Mutating a minibinder against a Microbacteriaceae N-acetyltransferase

The surface this binder covers on its target, an N-acetyltransferase from Microbacteriaceae, runs along a strand, through a short helical turn and a loop, and onto two neighboring helices. It mixes charged side chains with aromatic and small nonpolar ones.

The target sequence: MSTMIRNEPGQNRYTIALDDQVAGFADYRLEGSRIVFTRTEVDPRRRKAGLAGALVEYALDDVRTSSALTVVPQCTFVAHFIDAHPDYQELVDRG

The starting minibinder, 63 residues long: MLVKVYKVDAFIYDKNGNFVDAYLGTLKSEAEKDEFLRVVKERVPDGYTYEAKVEEDFEEANQ

Here is the predicted structure of the unmutated complex.
Amino acid sequence: MSTMIRNEPGQNRYTIALDDQVAGFADYRLEGSRIVFTRTEVDPRRRKAGLAGALVEYALDDVRTSSALTVVPQCTFVAHFIDAHPDYQELVDRG
Amino acid sequence: MLVKVYKVDAFIYDKNGNFVDAYLGTLKSEAEKDEFLRVVKERVPDGYTYEAKVEEDFEEANQ
């Protein structure tokens, strides 16, 4: 099984694909120095294990390394993820 | 044109109460919402728990 996660800036979302089939996405909105994660979707009919977590982990790592943006976890899943992985709290506290 | 949707958040917790997984979807019918939740229940391992929330909302039709 091949997992591919990437930023789709033309659609303002990160996507996760399994064997070249999109299995989920995390939508965002850019507001100045902020990236607001607004919605996350992962379809259980296509999922193997841990796809939502892998998707958000990649997205937060990408924000940390590729930008100085502050994360606004408007999406309930992203907020839960950060609570469970406190190393990412620094992105919310950024700036 | 706005259409009615069902937003489902299902969060999965292990035996120690740690968040380990989630299923999140926007479904366009009650039947699809019910199937989504049925599959979530099927995928939760024995001894784990889940919390599901369903919200009704409206979104733009697909383009």
């Amino acid at each position: 099984m091949s997992t591919m996660i990437r930023n789709e800036p033309g659609q303002n979302r990160y996507t996760i694909a399994l064997d070249d089939q999109v299995a989920g996405f995390a939508d965002y909105r850019l507001e100045g120095s902020r990236i607001v994660f607004t919605r996350t979707e992962v379809d259980p009919r296509r999922r193997k294990a841990g796809l939502a977590g892998a998707l958000v982990e990649y997205a937060l790592d990408d924000v940390r390394t590729s930008s100085a943006l502050t994360v606004v976890p408007q999406c309930t899943f992203v907020a839960h993820f950060i609570d469970a992985h406190p190393d990412y709290q620094e992105l919310v506290d950024r700036g | 044109m706005l259409v009615k949707v069902y937003k489902v958040d299902a969060f999965i917790y292990d035996k120690n109460g740690n968040f380990v997984d989630a299923y999140l979807g926007t479904l366009k019918s009650e039947a699809e919402k019910d199937e989504f939740l049925r599959v979530v229940k099927e995928r939760v391992p024995d001894g784990y728990t889940y919390e599901a929330k369903v919200e009704e909302d409206f979104e733009e039709a697909n383009q």

All structures and binding outcomes here are computational estimates, and none has been measured. Each trial mutates the current lead, the best design so far, and is compared with it.

Trial 1 changes arginine 43 to methionine in the binder's helix, and the predicted binding verdict is favorable. The starting design cannot be placed reliably on the target, whereas Met43 now lies against the target loop at Arg47, Lys48 and Ala49. An arginine would probably be repelled there, while neutral methionine can rest along the hydrocarbon stems of the basic side chains. This variant becomes the current lead.

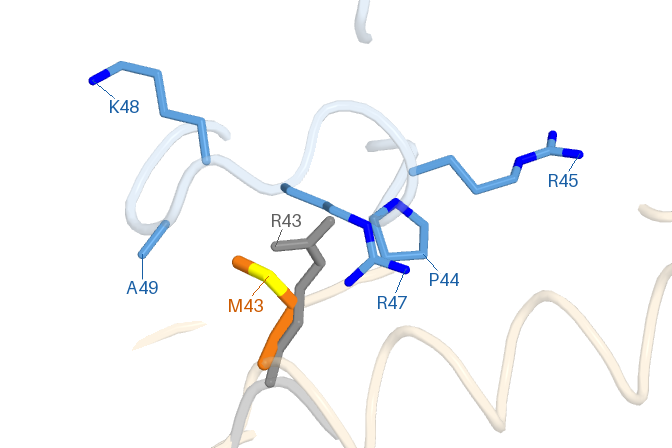
Binder arginine 43 (gray) to methionine (orange), with target Pro44, Arg45, Arg47, Lys48 and Ala49 in blue. The close-ups each come from a single predicted structure, whose polar contacts are dashed; some don't hold up in repeat predictions, and the text doesn't count them.

With glutamate 35 to aspartate, in trial 2, the binder is expected to hold the target much as before. In the binder's helix, Glu35 has no consistent partner, and the shorter Asp35 only grazes target Arg45, apparently too lightly to matter. The lead is unchanged.

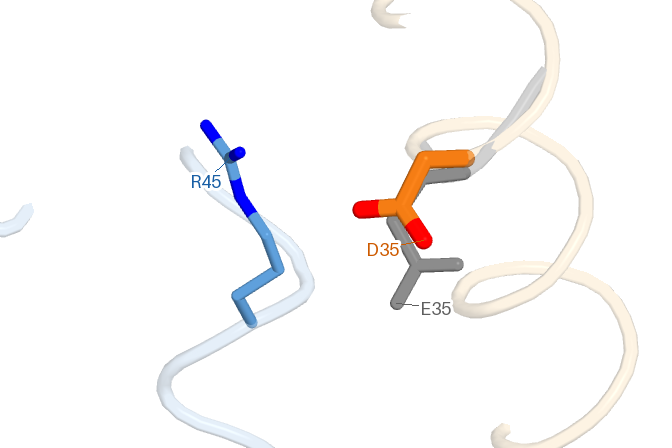
Binder glutamate 35 to aspartate, beside target Arg45.

Next to the current lead, the aspartate 21 to tyrosine variant of trial 3 is predicted to bind far worse. Asp21, on the binder's second strand, hydrogen bonds to the backbone of target Gly50. With tyrosine there is no dependable binding arrangement, perhaps because the large ring cannot reproduce that bond so close to the loop. Asp21 stays.

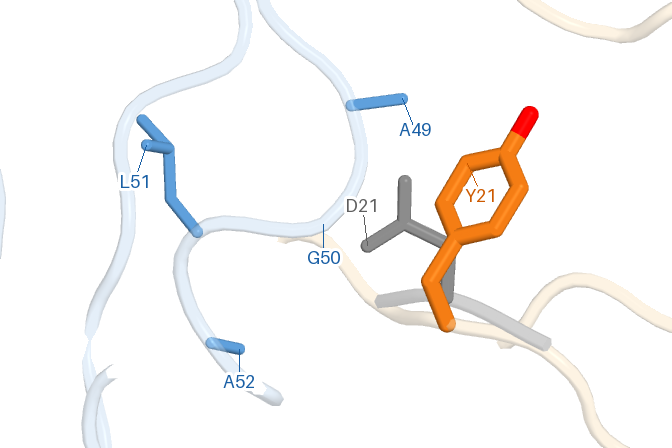
Binder aspartate 21 to tyrosine, with target Ala49, Gly50, Leu51 and Ala52.

In trial 4, valine 39 to glycine produces modelled binding about equivalent to the lead's. From the binder's helix, Val39 touches target Pro44, Arg45 and Arg47, while glycine merely brushes Pro44. Meanwhile binder Tyr23 gains contact with target Asp43, and binder Arg38 no longer sits near the like charge of target Arg47. These shifts may offset the lost packing. The mutation is not kept.

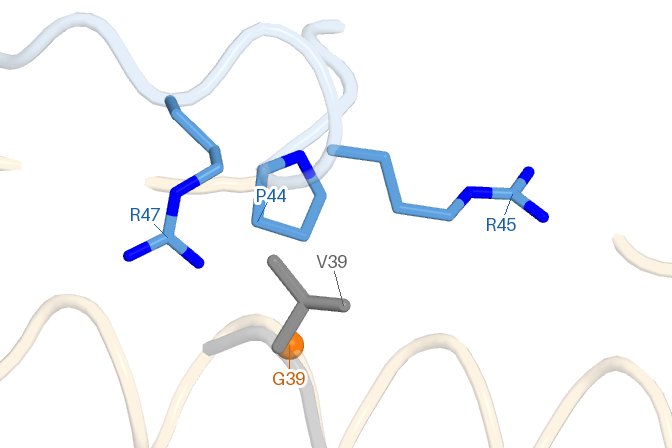
Binder valine 39 to glycine, with target Pro44, Arg45 and Arg47.

By the model's reckoning, trial 5, phenylalanine 11 to methionine, gives about as good a binder as the current lead. Phe11, on the binder's first strand, rests against target Thr76, Phe77 and His80. Methionine loses the histidine but keeps the others, suggesting that a flexible hydrophobic chain can do much of the ring's job. The lead retains Phe11.

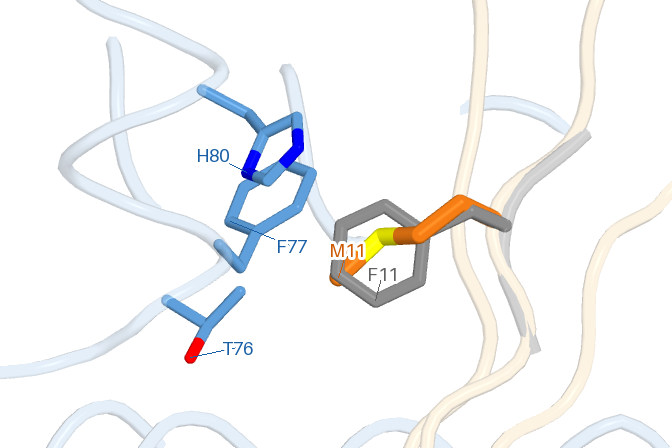
Binder phenylalanine 11 to methionine, with target Thr76, Phe77 and His80.

For valine 40 to glutamine, trial 6, the computed verdict is strongly unfavorable. Val40 in the binder's helix sits against target Pro44, and with glutamine the complex is no longer reliably defined. A proline ring offers an amide no hydrogen bond, so the longer, polar side chain probably fits badly. Valine stays.

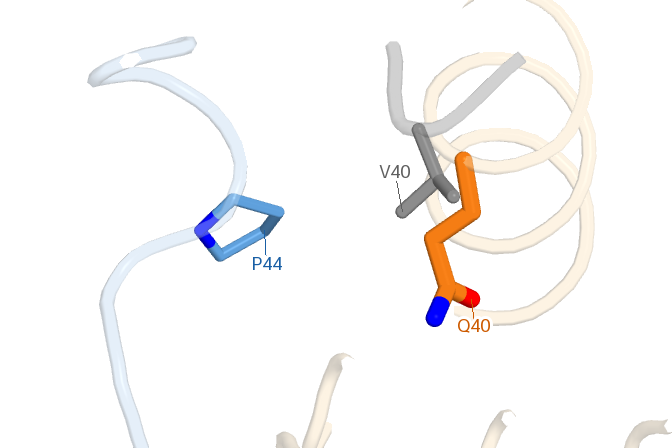
Binder valine 40 to glutamine, beside target Pro44.

With aspartate 21 to phenylalanine, in trial 7, the binder is predicted to bind far less avidly. A residue that bonds to the backbone of target Gly50 again gives way to a ring, and again no convincing placement emerges. Both aromatics add bulk and remove the carboxylate, so either effect could be responsible. The variant is dropped.

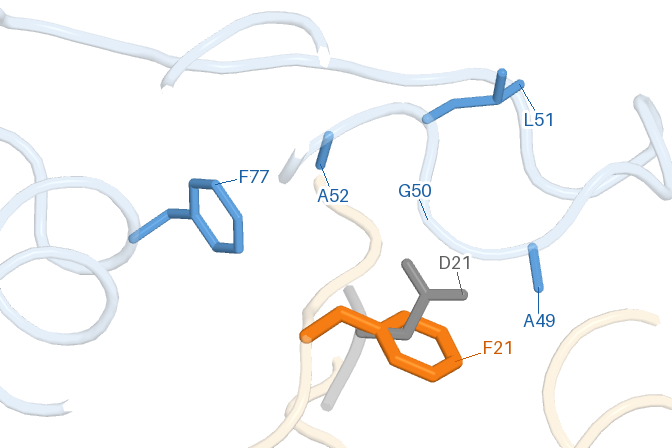
Binder aspartate 21 to phenylalanine, with target Ala49, Gly50, Leu51, Ala52 and Phe77.

Next to the current lead, trial 8's leucine 24 to methionine variant binds better in the prediction. On the binder's second strand, both residues contact target Thr40 and Phe77 and make a main-chain hydrogen bond with target Val42. Elsewhere, binder Tyr23 gains a hydrogen bond to the backbone of target Lys48, and binder Met43 loses touch with target Ala49. Unbranched methionine may settle more easily into the same space, though its contacts do not establish that. Met24 is carried forward.

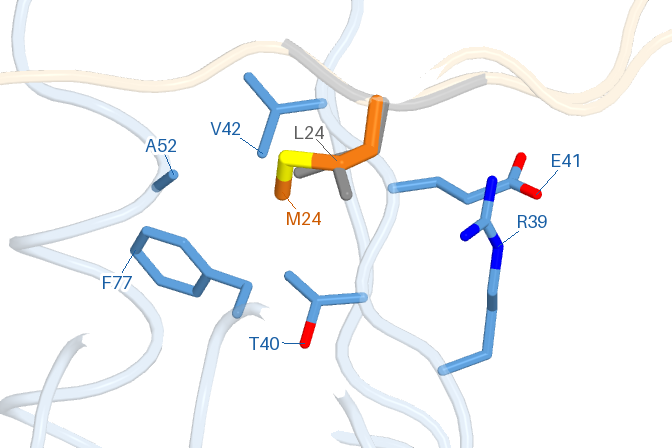
Binder leucine 24 to methionine, with target residues including Thr40, Val42 and Phe77.

In trial 9, methionine 24 to aspartate with glycine 25 to histidine produces far looser predicted binding. In the lead, binder Met24 covers target Thr40 and Phe77, and the backbone of binder Gly25 hydrogen bonds to target Arg39. The double mutant has no trustworthy docked position. Burying a charge or crowding the paired strands could each explain this, and neither mutation is kept.

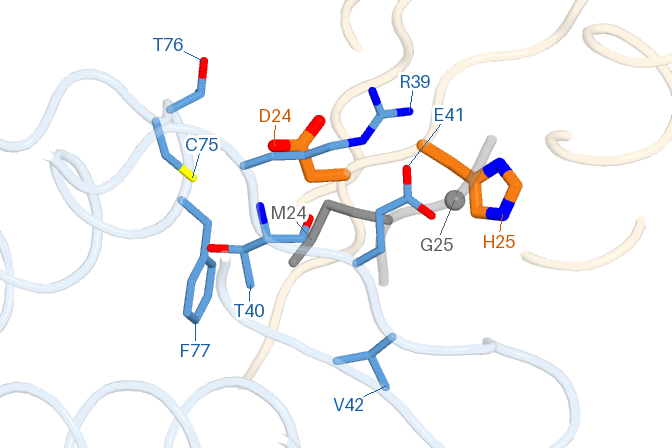
Binder methionine 24 to aspartate and glycine 25 to histidine, with target residues including Arg39, Thr40, Val42 and Phe77.

By the model's reckoning, trial 10, lysine 7 to glutamate with aspartate 21 to asparagine, yields a weaker binder than the lead. Binder position 7 only skims target Arg39 either way, and Asn21 preserves the aspartate's contact with target Ala49 and its bond to the Gly50 backbone. The contacts therefore do not explain the loss. Aspartate's charge might help beside this basic loop, but the mutations are not separated, and both are discarded.

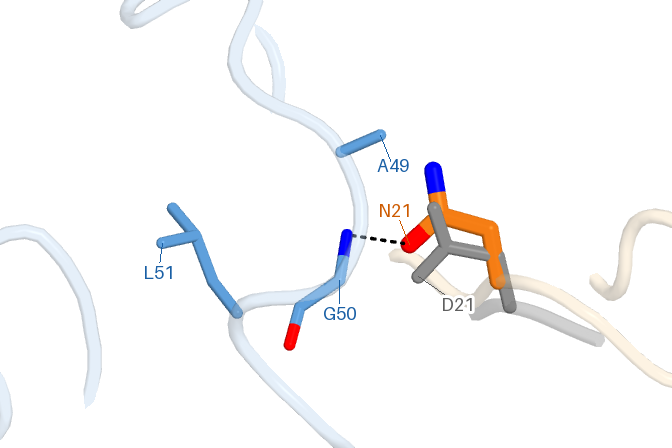
Binder aspartate 21 to asparagine, with target Ala49, Gly50 and Leu51.

Looking at lysine 7 to arginine, trial 11, the predicted verdict is neutral. Lys7, on the binder's first strand, hardly reaches target Arg39, while arginine brings its positive charge close to that residue. Any repulsion seems to cost little, perhaps because the position is peripheral. The lead keeps lysine.

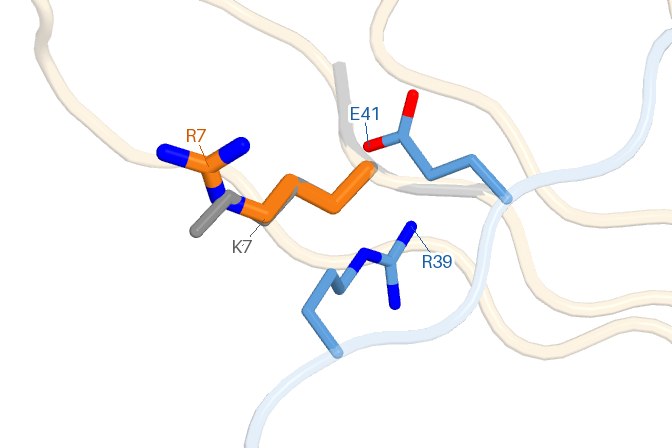
Binder lysine 7 to arginine, with target Arg39 and Glu41.

With alanine 22 to glycine and glutamate 35 to aspartate, in trial 12, the binder is expected to bind more avidly. Binder Ala22 leans on target Phe77, whereas Gly22 lightly touches target Val42, Ala52 and Phe77. Binder position 35 has no lasting contact in either form, and binder Tyr23 loses its bond to the backbone of target Lys48. Asp35 alone is neutral in an earlier lead, which hints that removing the methyl group helps the strand settle, but Gly22 is not tested alone. Both mutations enter the lead.

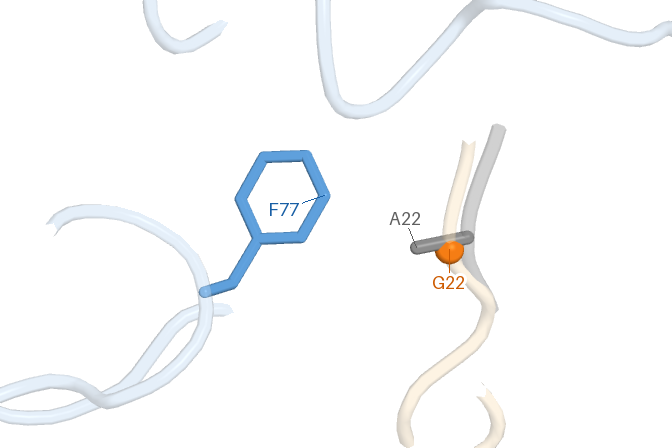
Binder alanine 22 to glycine, beside target Phe77.

Set beside that lead, trial 13's variant, glutamate 32 to aspartate with valine 39 to alanine, is predicted to bind better. In the binder's helix, Asp32 forms a salt bridge with target Arg45 where Glu32 has no regular partner, and Ala39 touches target Pro44 and Arg45 where Val39 reaches only the proline. Binder Asp35 now also pairs with Arg45, binder Phe36 gains target Asp43 and Arg45, and binder Arg38 is no longer near target Arg47. The helix seems to reseat around Arg45, although neither mutation can take sole credit. Both are carried forward.

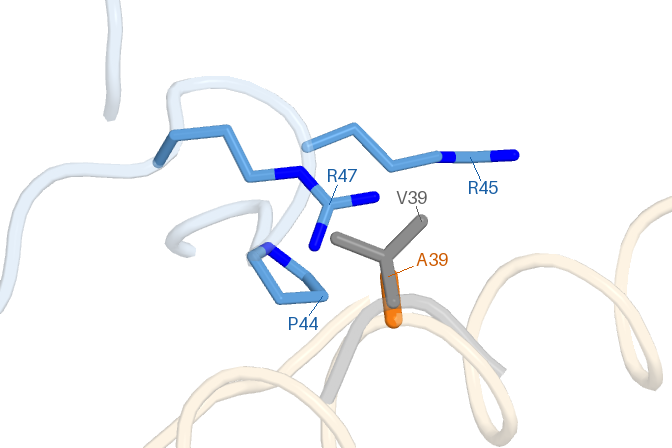
Binder valine 39 to alanine, with target Pro44, Arg45 and Arg47.

In trial 14, glutamate 42 to methionine with methionine 43 to glutamine produces much looser computed binding than the lead. Binder Glu42 forms a salt bridge with target Arg47, and Met42 finds nothing to replace it. Binder Met43 spans target Arg47, Lys48 and Ala49 in this lead, but Gln43 retains only Arg47, and binder Phe36 comes away from target Arg45. Losing charge pairing and nonpolar cover together probably loosens the helix. Neither change is kept.

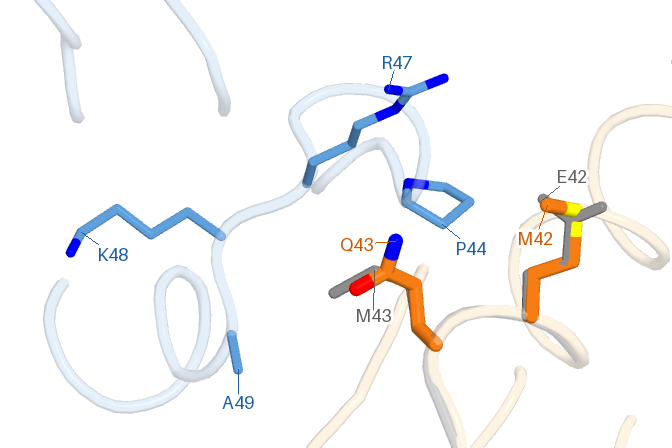
Binder glutamate 42 to methionine and methionine 43 to glutamine, with target Pro44, Arg47, Lys48 and Ala49.

As modelled, trial 15, phenylalanine 58 to tryptophan, makes about as good a binder as the current lead. Neither ring, on the binder's third strand, engages the target consistently. Binder Phe19 picks up a contact with target Phe81, without evident benefit, and the lead stands.

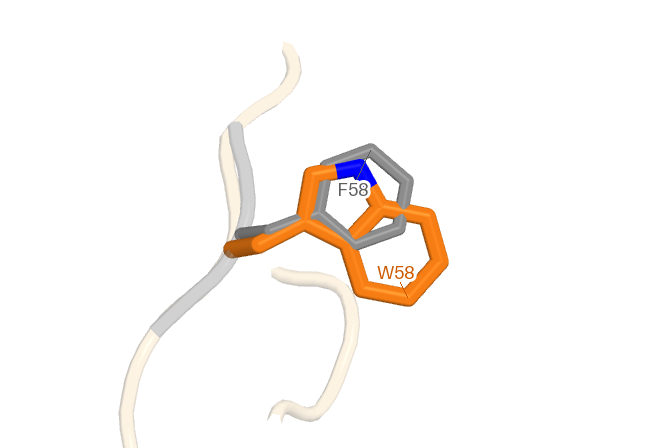
Binder phenylalanine 58 to tryptophan, with no target residue near enough to draw.

For lysine 4 to leucine, trial 16, the computed verdict is neutral. This position on the binder's first strand makes no persistent target contact with either side chain, which is presumably why removing the charge matters little. Lys4 remains.

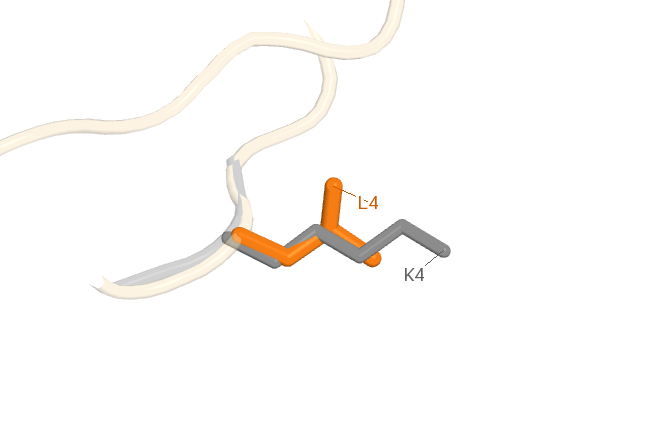
Binder lysine 4 to leucine, with no target residue close enough to show.

With tyrosine 23 to glutamine and glycine 25 to alanine, in trial 17, the binder is expected to bind far less avidly. Binder Tyr23 lies on target Pro44, whereas Gln23 makes only glancing contacts with target Val42, Arg47, Lys48 and Ala49. Binder position 25 trades its backbone bond to target Arg39 for contact with Pro44. Binder Leu27 also meets that proline and binder Ala39 reaches target Arg47, but binder Asp32 and Asp35 lose their bridges to target Arg45, and binder Phe36 leaves target Asp43. Together the strand mutations appear to displace the helix as well, and both are dropped.

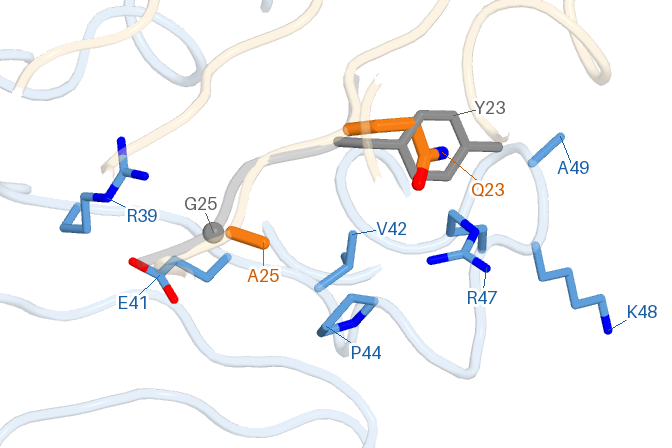
Binder tyrosine 23 to glutamine and glycine 25 to alanine, with target residues including Arg39, Val42, Pro44 and Arg47.

Next to the current lead, the glutamate 55 to threonine variant of trial 18 is predicted to bind about equally well. Neither residue holds a target contact from this site on the binder's third strand, so there is probably little to gain or lose. Glu55 stays.

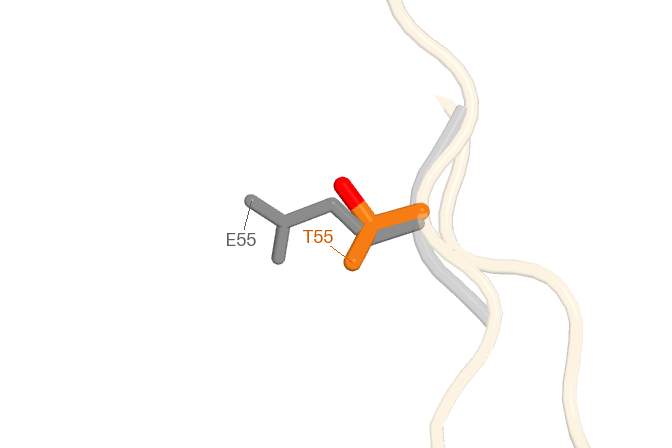
Binder glutamate 55 to threonine, with no target residue within drawing range.

The best design overall comes from trial 13. It carries alanine 22 to glycine, leucine 24 to methionine, glutamate 32 to aspartate, glutamate 35 to aspartate, valine 39 to alanine and arginine 43 to methionine. It is predicted to bind far better than the start, with a confidently modelled interface.

Its sequence: MLVKVYKVDAFIYDKNGNFVDGYMGTLKSEADKDDFLRAVKEMVPDGYTYEAKVEEDFEEANQ

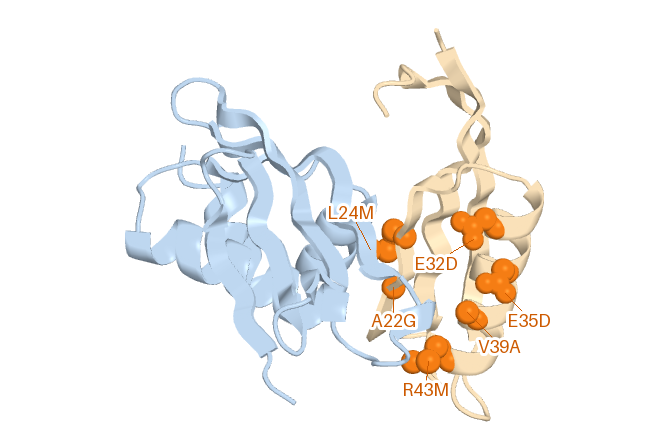
The whole final complex, with the target pale blue, the binder pale orange and the side chains that differ from the start as orange spheres.

On this target, the predictions favor a binder strand that pairs with the target's own. Binder Met24 bonds through its main chain to target Val42 while its flexible, nonpolar side chain covers target Thr40 and Phe77. Binder Asp21, Gly25 and Thr26 hydrogen bond to target Gly50, Arg39 and Glu41, respectively. The favored strand also has a small Gly22 and an aromatic Tyr23, though these, like Gly25, are tested only in paired mutations. Alongside, binder Asp9 pairs with target Arg39, and binder Phe11 and Phe19 cover target Phe77 and His80, with methionine tolerated at position 11.

From the binder's helix, the predictions favor nonpolar contact with target Pro44, supplied by Phe36, Ala39 and Val40, flanked by acids: Asp32 and Asp35 for target Arg45, and Glu42 for target Arg47. Methionine is preferred to arginine at binder position 43, against the basic loop. Changes at binder positions 4, 55 and 58, away from the interface, make little predicted difference. The predictions argue against aromatic rings at binder position 21, glutamine at 40, paired changes that enlarge Gly25 while making position 23 or 24 more polar, and giving up the acid at 42 together with the methionine at 43.